Tuning a minibinder against CcmA

The target is cell shape determination protein CcmA from Candidatus Nealsonbacteria.

Target sequence: MPNISEEILTSKDIEKELETASEENREANFSNKIIQEINLSDRTINTGLTFAGAKILGPAYFSRAVINGNLNFEGATINTSLYLGEGTIKGELNCRGASIGEVLNLIGIIVEKNVNLEEAKIKGFLSLNKADIKGNVNSKKIVIQDSKSTTGIIRGDVYFQETKVKESVDFEEAYIDGLISFQKATIGGFLNLTNTDINDFLVLKDAVIKGEVKLEGLRCKEKIS

Starting binder sequence: MTIDEFLDRMSDLDEEFNERMGEINRTGDFESDGPDSGRSLLKALTEEFNKAFDDIYDEFYSS

Backbone model:
Amino acid sequence: MPNISEEILTSKDIEKELETASEENREANFSNKIIQEINLSDRTINTGLTFAGAKILGPAYFSRAVINGNLNFEGATINTSLYLGEGTIKGELNCRGASIGEVLNLIGIIVEKNVNLEEAKIKGFLSLNKADIKGNVNSKKIVIQDSKSTTGIIRGDVYFQETKVKESVDFEEAYIDGLISFQKATIGGFLNLTNTDINDFLVLKDAVIKGEVKLEGLRCKEKIS
Amino acid sequence: MTIDEFLDRMSDLDEEFNERMGEINRTGDFESDGPDSGRSLLKALTEEFNKAFDDIYDEFYSS
Repeated sequence: MPNISEEILTSKDIEKELETASEENREANFSNKIIQEINLSDRTINTGLTFAGAKILGPAYFSRAVINGNLNFEGATINTSLYLGEGTIKGELNCRGASIGEVLNLIGIIVEKNVNLEEAKIKGFLSLNKADIKGNVNSKKIVIQDSKSTTGIIRGDVYFQETKVKESVDFEEAYIDGLISFQKATIGGFLNLTNTDINDFLVLKDAVIKGEVKLEGLRCKEKIS
Repeated sequence: MTIDEFLDRMSDLDEEFNERMGEINRTGDFESDGPDSGRSLLKALTEEFNKAFDDIYDEFYSS
């Protein structure tokens, strides 16, 4: 529904809040805002950032960004993709309940604490290839689905290839249209796939999982070890 | 194509995509909207890589 008082934030608006939040030594706050697009690639942000409940109409780029706090997308909608490749988040990455219309790309990211993707919905793929997560990855009830468009299909896959997770990875009750690969991953705690629904392959080849691997109720086409 | 080869090719393509995307983000013109703008170059790159991903999928699942 259109609202005359609602503004779509631009790069200028983002820069103003980043400056103000830094001066006030507080988290930059974009909660419940409508944002055209985000490009904070190669930036060092002195505070955390929250986009909780925000509606981001275009792509969000944080490639190689350094966030000196939490990065929060809880309940946010990103119409296309979120790119956090090779970035560093000194706090937690929170995408609980977020909706991402294409890709969540976390290739090579360093997250100093937890990654929360509980109940997130991604219509494309999730990649944590070569990421280094110092806490847990919580993906309980995550939904990963194929995206169909006139320019092609983005398959609903999950990639943890060569990923390092210091603690546990949890996909309990997740739904994945495609495959999930932990090939060459190292997981310091448990891997929970209890009641996980994977329409294609589960790949565990060369994975090192130091805790329990929980597979009760798992449904997949084939498990590849 | 084996599952190992498929996963390797997907990983390599993902890495190349992120490298080229990063270059555009670092050097592109985001103040304009012309065909050589950063925004237009990122859109074109994304379309190129979506097709390349789809081509790899087609090869794997047709074999």

All structures here are computer models, and every effect on binding is predicted from them rather than measured.

The first step is M21I, in the binder's first helix, and the prediction marks it as affinity-reducing. Met21 lies against the target's Tyr61 and Tyr83, whereas isoleucine keeps only Tyr83, and the binder's Asn25 also slips off target Tyr61. A short, branched side chain probably cannot span the rings as flexible methionine does. The starting design remains the reference, the best so far.

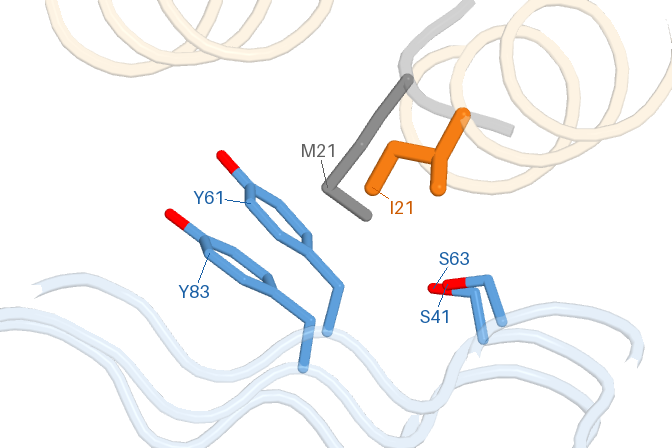
M21I beside target Tyr61 and Tyr83, with the old side chain in gray, the new one in orange and target residues in blue. Here and below, any dashes link polar atoms that lie close in one sampled model; only those that persist from model to model count as bonds in the text.

With Y57F, in the second helix, predicted affinity stays about where it is. Losing the hydroxyl removes hydrogen bonds to the target's Asp157 and Tyr159, but the ring stays against target Arg155 and picks up Phe125 and Ile154. New nonpolar packing seems to offset the lost polar contacts, and the change is not kept.

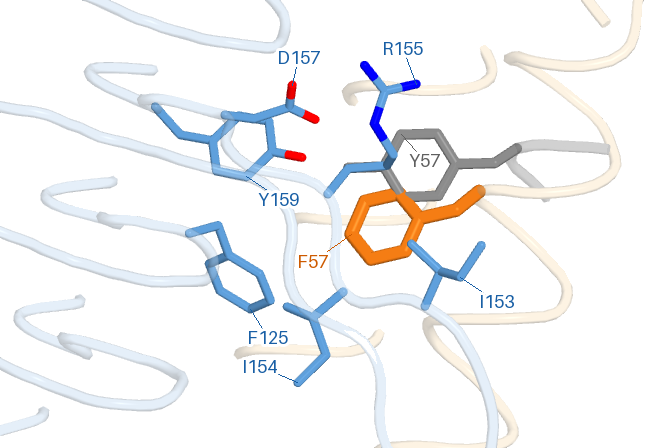
Y57F among target Phe125, Ile154, Arg155, Asp157 and Tyr159.

After N18D, in the first helix, the binder is expected to lose affinity relative to the reference. Asn18 rests on the target's Ile107. Aspartate gives that up and puts a negative charge near target Glu86, while the binder's Asp14 loses its hydrogen bond to target Asn105. Charge repulsion is a likely cause, and Asn18 stays.

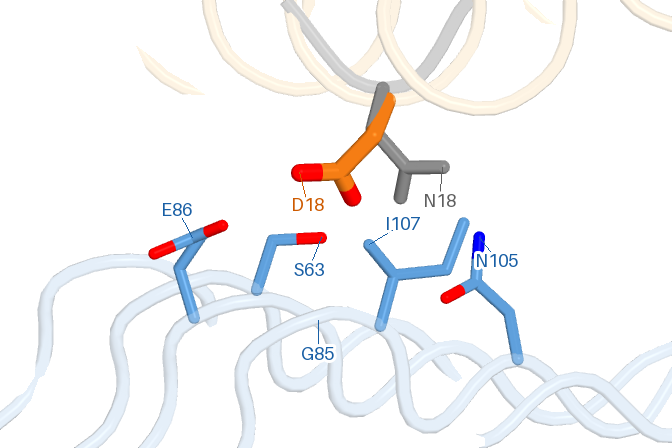
N18D with target Glu86, Asn105 and Ile107.

If the binder acquires N25W, further along that helix, the complex is predicted to be less stable. Tryptophan still contacts the target's Ser41 and Tyr61, and trades asparagine's hydrogen bond to target Asn39 for one to Ser41. Elsewhere, binder Asp14, Asn18 and Arg26 lose their contacts with target Asn105, Ile107 and Asp42, respectively. The bulky ring may unsettle how the helix sits, and the reference stands.

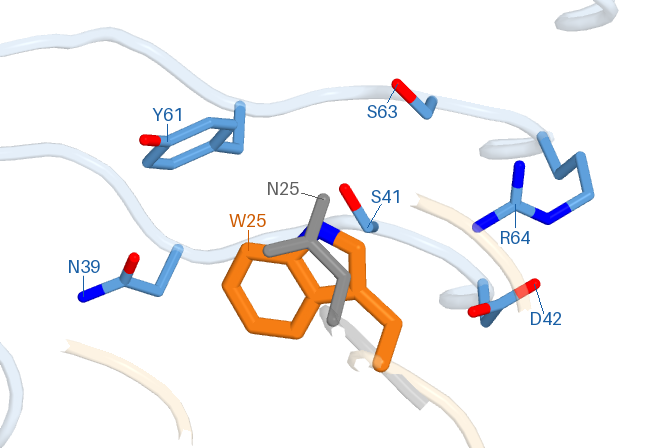
N25W near target Asn39, Ser41, Asp42 and Tyr61.

I'd call Y57W a heavy loser for predicted binding. Tyrosine lies against the target's Arg155 and hydrogen-bonds to Asp157 and Tyr159, but the tryptophan variant cannot be placed reliably, so there are no new contacts to compare. The larger ring may simply not fit, though that is a guess. The change is dropped.

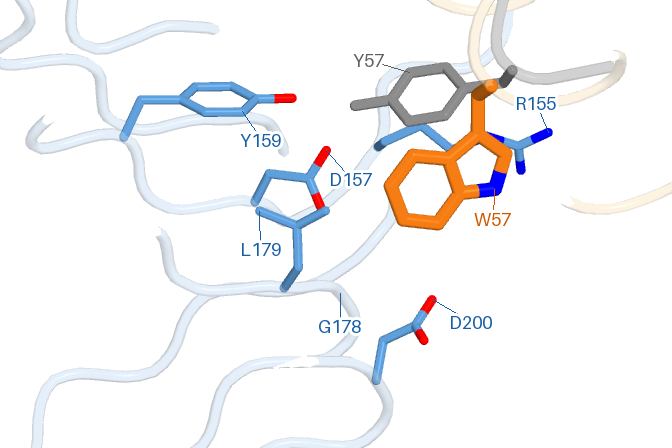
Y57W with target Arg155, Asp157 and Tyr159.

The next step, D54S in the second helix, is computed to be affinity-enhancing. Aspartate only grazes the target's Ile153, and serine just brushes Gly152 and Ile153, so the contacts do not really explain the gain. Perhaps a small neutral residue is easier to settle beside this strand than a carboxylate, which prefers to stay hydrated. The Ser54 design becomes the reference.

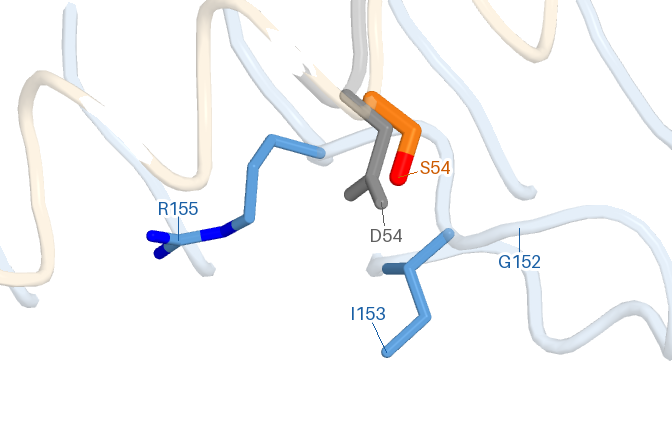
D54S beside target Gly152 and Ile153.

With L7M, in the first helix, affinity is expected to fall sharply. Leu7 nestles among the target's Tyr159, Gln161, Ser181, Gln183 and Val203. Methionine keeps Gln161 and Ser181 and reaches target Leu179, but loses the rest, along with a backbone hydrogen bond to Gln161. Binder Asp14 also loses its hydrogen bonds to target Asn105 and Ser127, which suggests that leucine's shape helps seat this whole stretch. Leu7 stays.

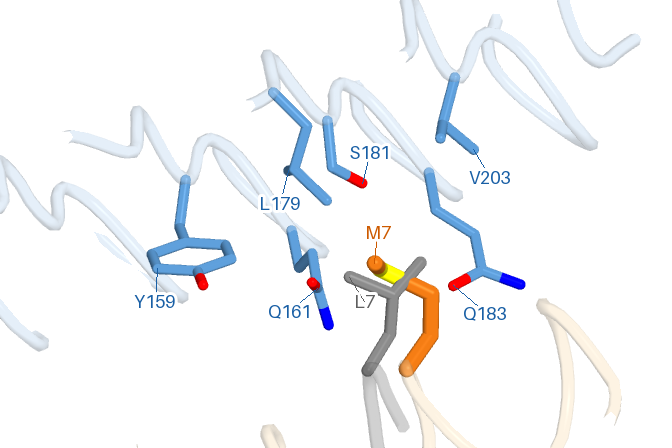
L7M among target Tyr159, Gln161, Leu179, Ser181, Gln183 and Val203.

After Y61F, near its C terminus, the binder shows a large loss in predicted affinity. Tyrosine touches the target's Asp200 in the reference, and phenylalanine keeps that contact and adds target Phe201. Binder Asp58 even gains a salt bridge to target Arg155. These contacts do not account for the loss, and the change is set aside.

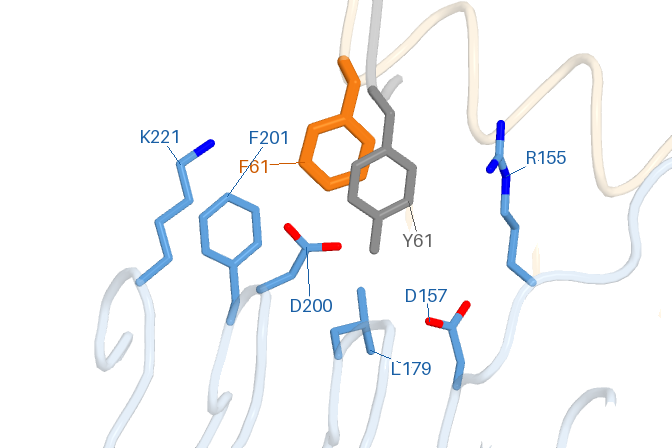
Binder change Y61F with target Arg155, Asp200 and Phe201.

Assuming the binder takes on R39K, in the second helix, the modelled complex is about as stable as before. Lysine preserves arginine's salt bridge to Glu37 in a target loop, so either positive side chain appears to serve. The reference keeps Arg39.

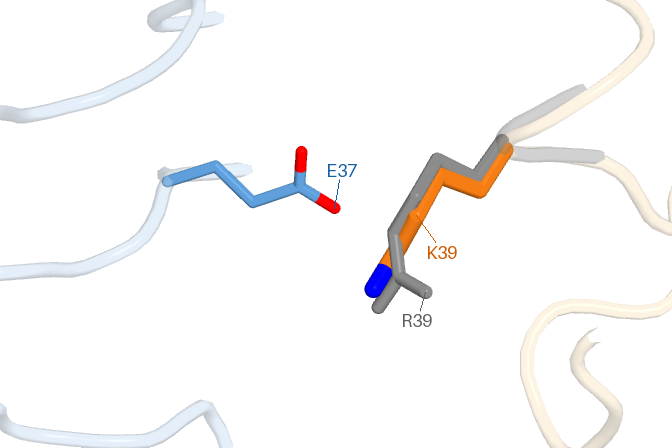
R39K opposite target Glu37.

Y57F comes up again, now alongside Ser54, and I'd call it a predicted winner. In this reference, Tyr57 lies against the target's Ile154 and Arg155 without the hydrogen bonds it had at the start. Phenylalanine holds that packing and adds target Phe125, while binder Ile3, Met10 and Lys51 gain contacts with target Phe201, Tyr159 and Thr151, respectively. The hydroxyl presumably costs less to remove now, which would explain why a once neutral change helps. Phe57 is carried forward.

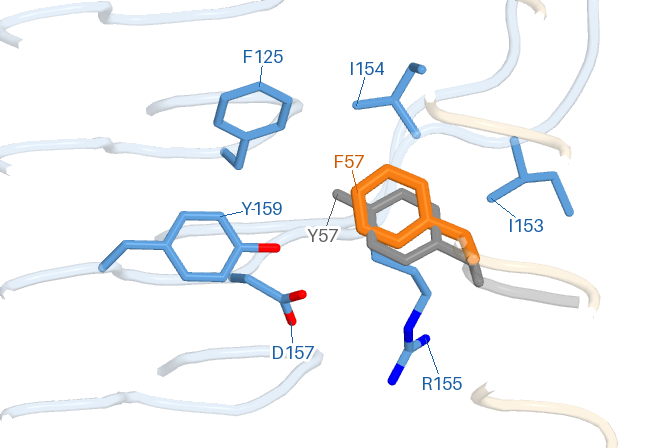
Y57F with target Phe125, Ile154 and Arg155.

M10F, in the first helix, comes out as affinity-enhancing in the prediction. Methionine and phenylalanine both contact the target's Phe125 and Tyr159, but a rigid ring plausibly fits those aromatic neighbours better. Nearby, binder Leu7 regains contact with target Val203, and binder Ser11 forms a hydrogen bond to target Gln161. Phe10 joins Ser54 and Phe57 in the reference.

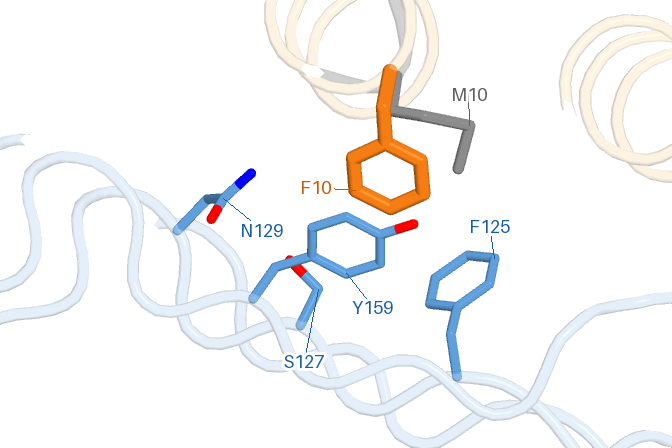
M10F against target Phe125 and Tyr159.

When Y61F is made on this new reference, predicted affinity decreases. The binder's Tyr61 now hydrogen-bonds to the target's Asp157 and to the backbone of Leu179. Phenylalanine stays against target Arg155 and Asp200 but forfeits those bonds. That points to the hydroxyl here, although the earlier loss came with no such bonds to break, so it may not be the whole story. Tyrosine is retained.

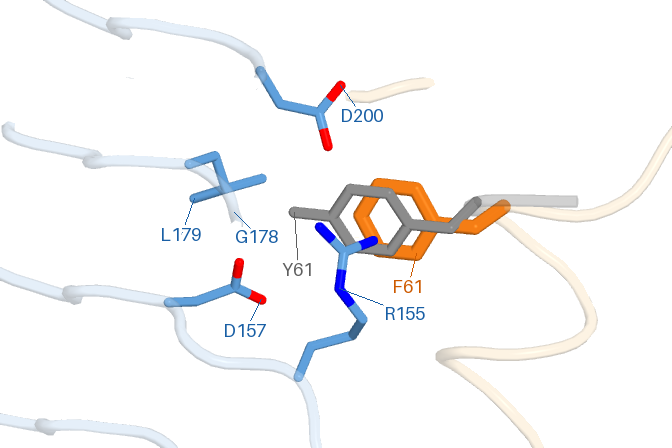
Binder change Y61F among target Arg155, Asp157, Leu179 and Asp200.

After N50D, in the second helix, the binder is expected to roughly match the reference in affinity. The side chain moves from the target's Ile154 to Ser149 and brings a negative charge near target Glu102. The contacts do not show why like charges are tolerated here, and Asn50 stays.

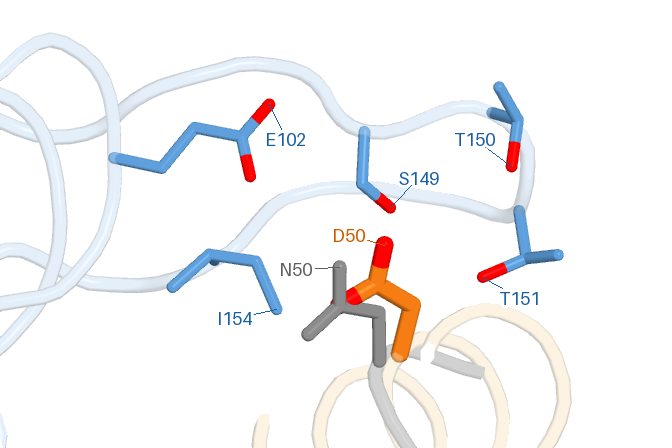
N50D near target Glu102, Ser149 and Ile154.

If the binder acquires S54A, the complex is predicted to be about as stable as before. Serine by now sits against the target's Gly152 and hydrogen-bonds to the backbone of Ile153, and alanine keeps only the Gly152 contact. The bond thus looks dispensable, and serine's advantage over aspartate more likely comes from being small and uncharged. The reference keeps Ser54.

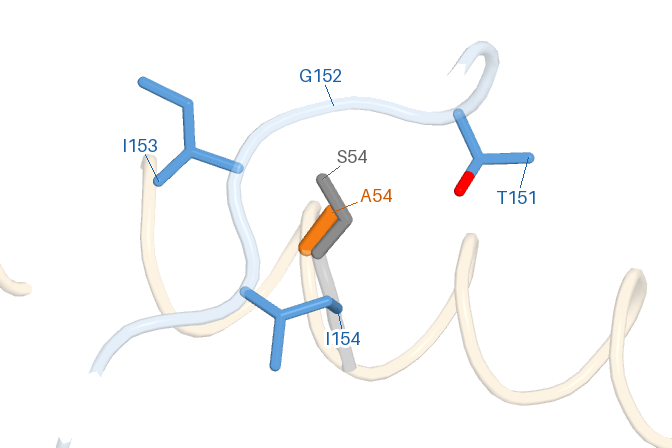
S54A beside target Gly152 and Ile153.

I'd call F10R a loser by a wide margin for predicted binding. Arginine still reaches the target's Phe125 and Tyr159, but binder Asp14 loses its hydrogen bonds to target Asn105 and Ser127, as does binder Asn25 to target Asn39. A charge in this aromatic patch probably costs hydration and disturbs the first helix's seating. Phe10 stays.

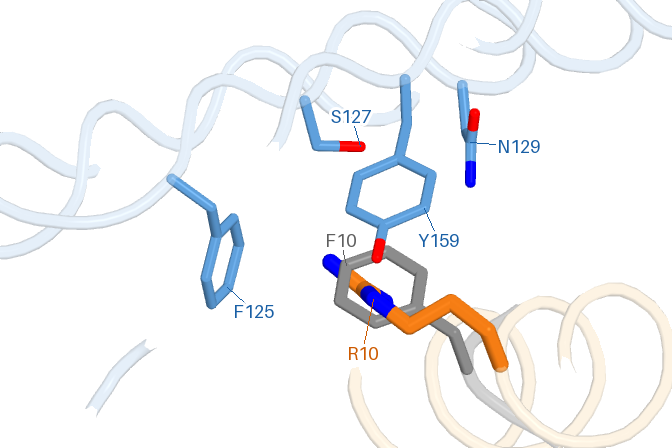
F10R with target Phe125, Ser127 and Tyr159.

The best design overall carries M10F, D54S and Y57F. It is predicted to bind far better than the start, and its interface is modelled with confidence.

Final binder sequence: MTIDEFLDRFSDLDEEFNERMGEINRTGDFESDGPDSGRSLLKALTEEFNKAFSDIFDEFYSS

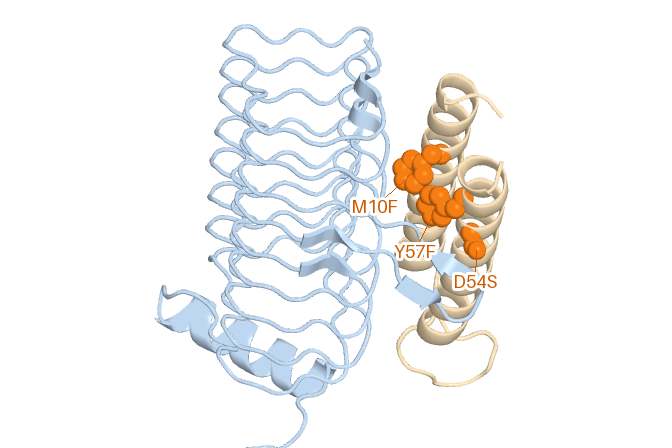
The final complex, with the target in pale blue, the binder in pale orange and the side chains changed by M10F, D54S and Y57F as orange spheres.

Against this target, the predictions favor well-fitted nonpolar side chains on the strands: binder Leu7 near target Gln161 and Val203, binder Phe10 and Phe57 around target Phe125, and binder Met21 across target Tyr61 and Tyr83. Elsewhere on the binder they favor a small neutral residue at 54, tyrosine at 61 and asparagine at 18 and 25, with arginine or lysine equally acceptable at 39. Binder Asp14 is never changed itself, but its hydrogen bonds to target Asn105 and Ser127 look worth protecting, since every step that breaks either lowers predicted affinity.

The predictions argue against tryptophan at binder positions 25 and 57, arginine at 10 and aspartate at 18, and also against the seemingly mild L7M, M21I and Y61F.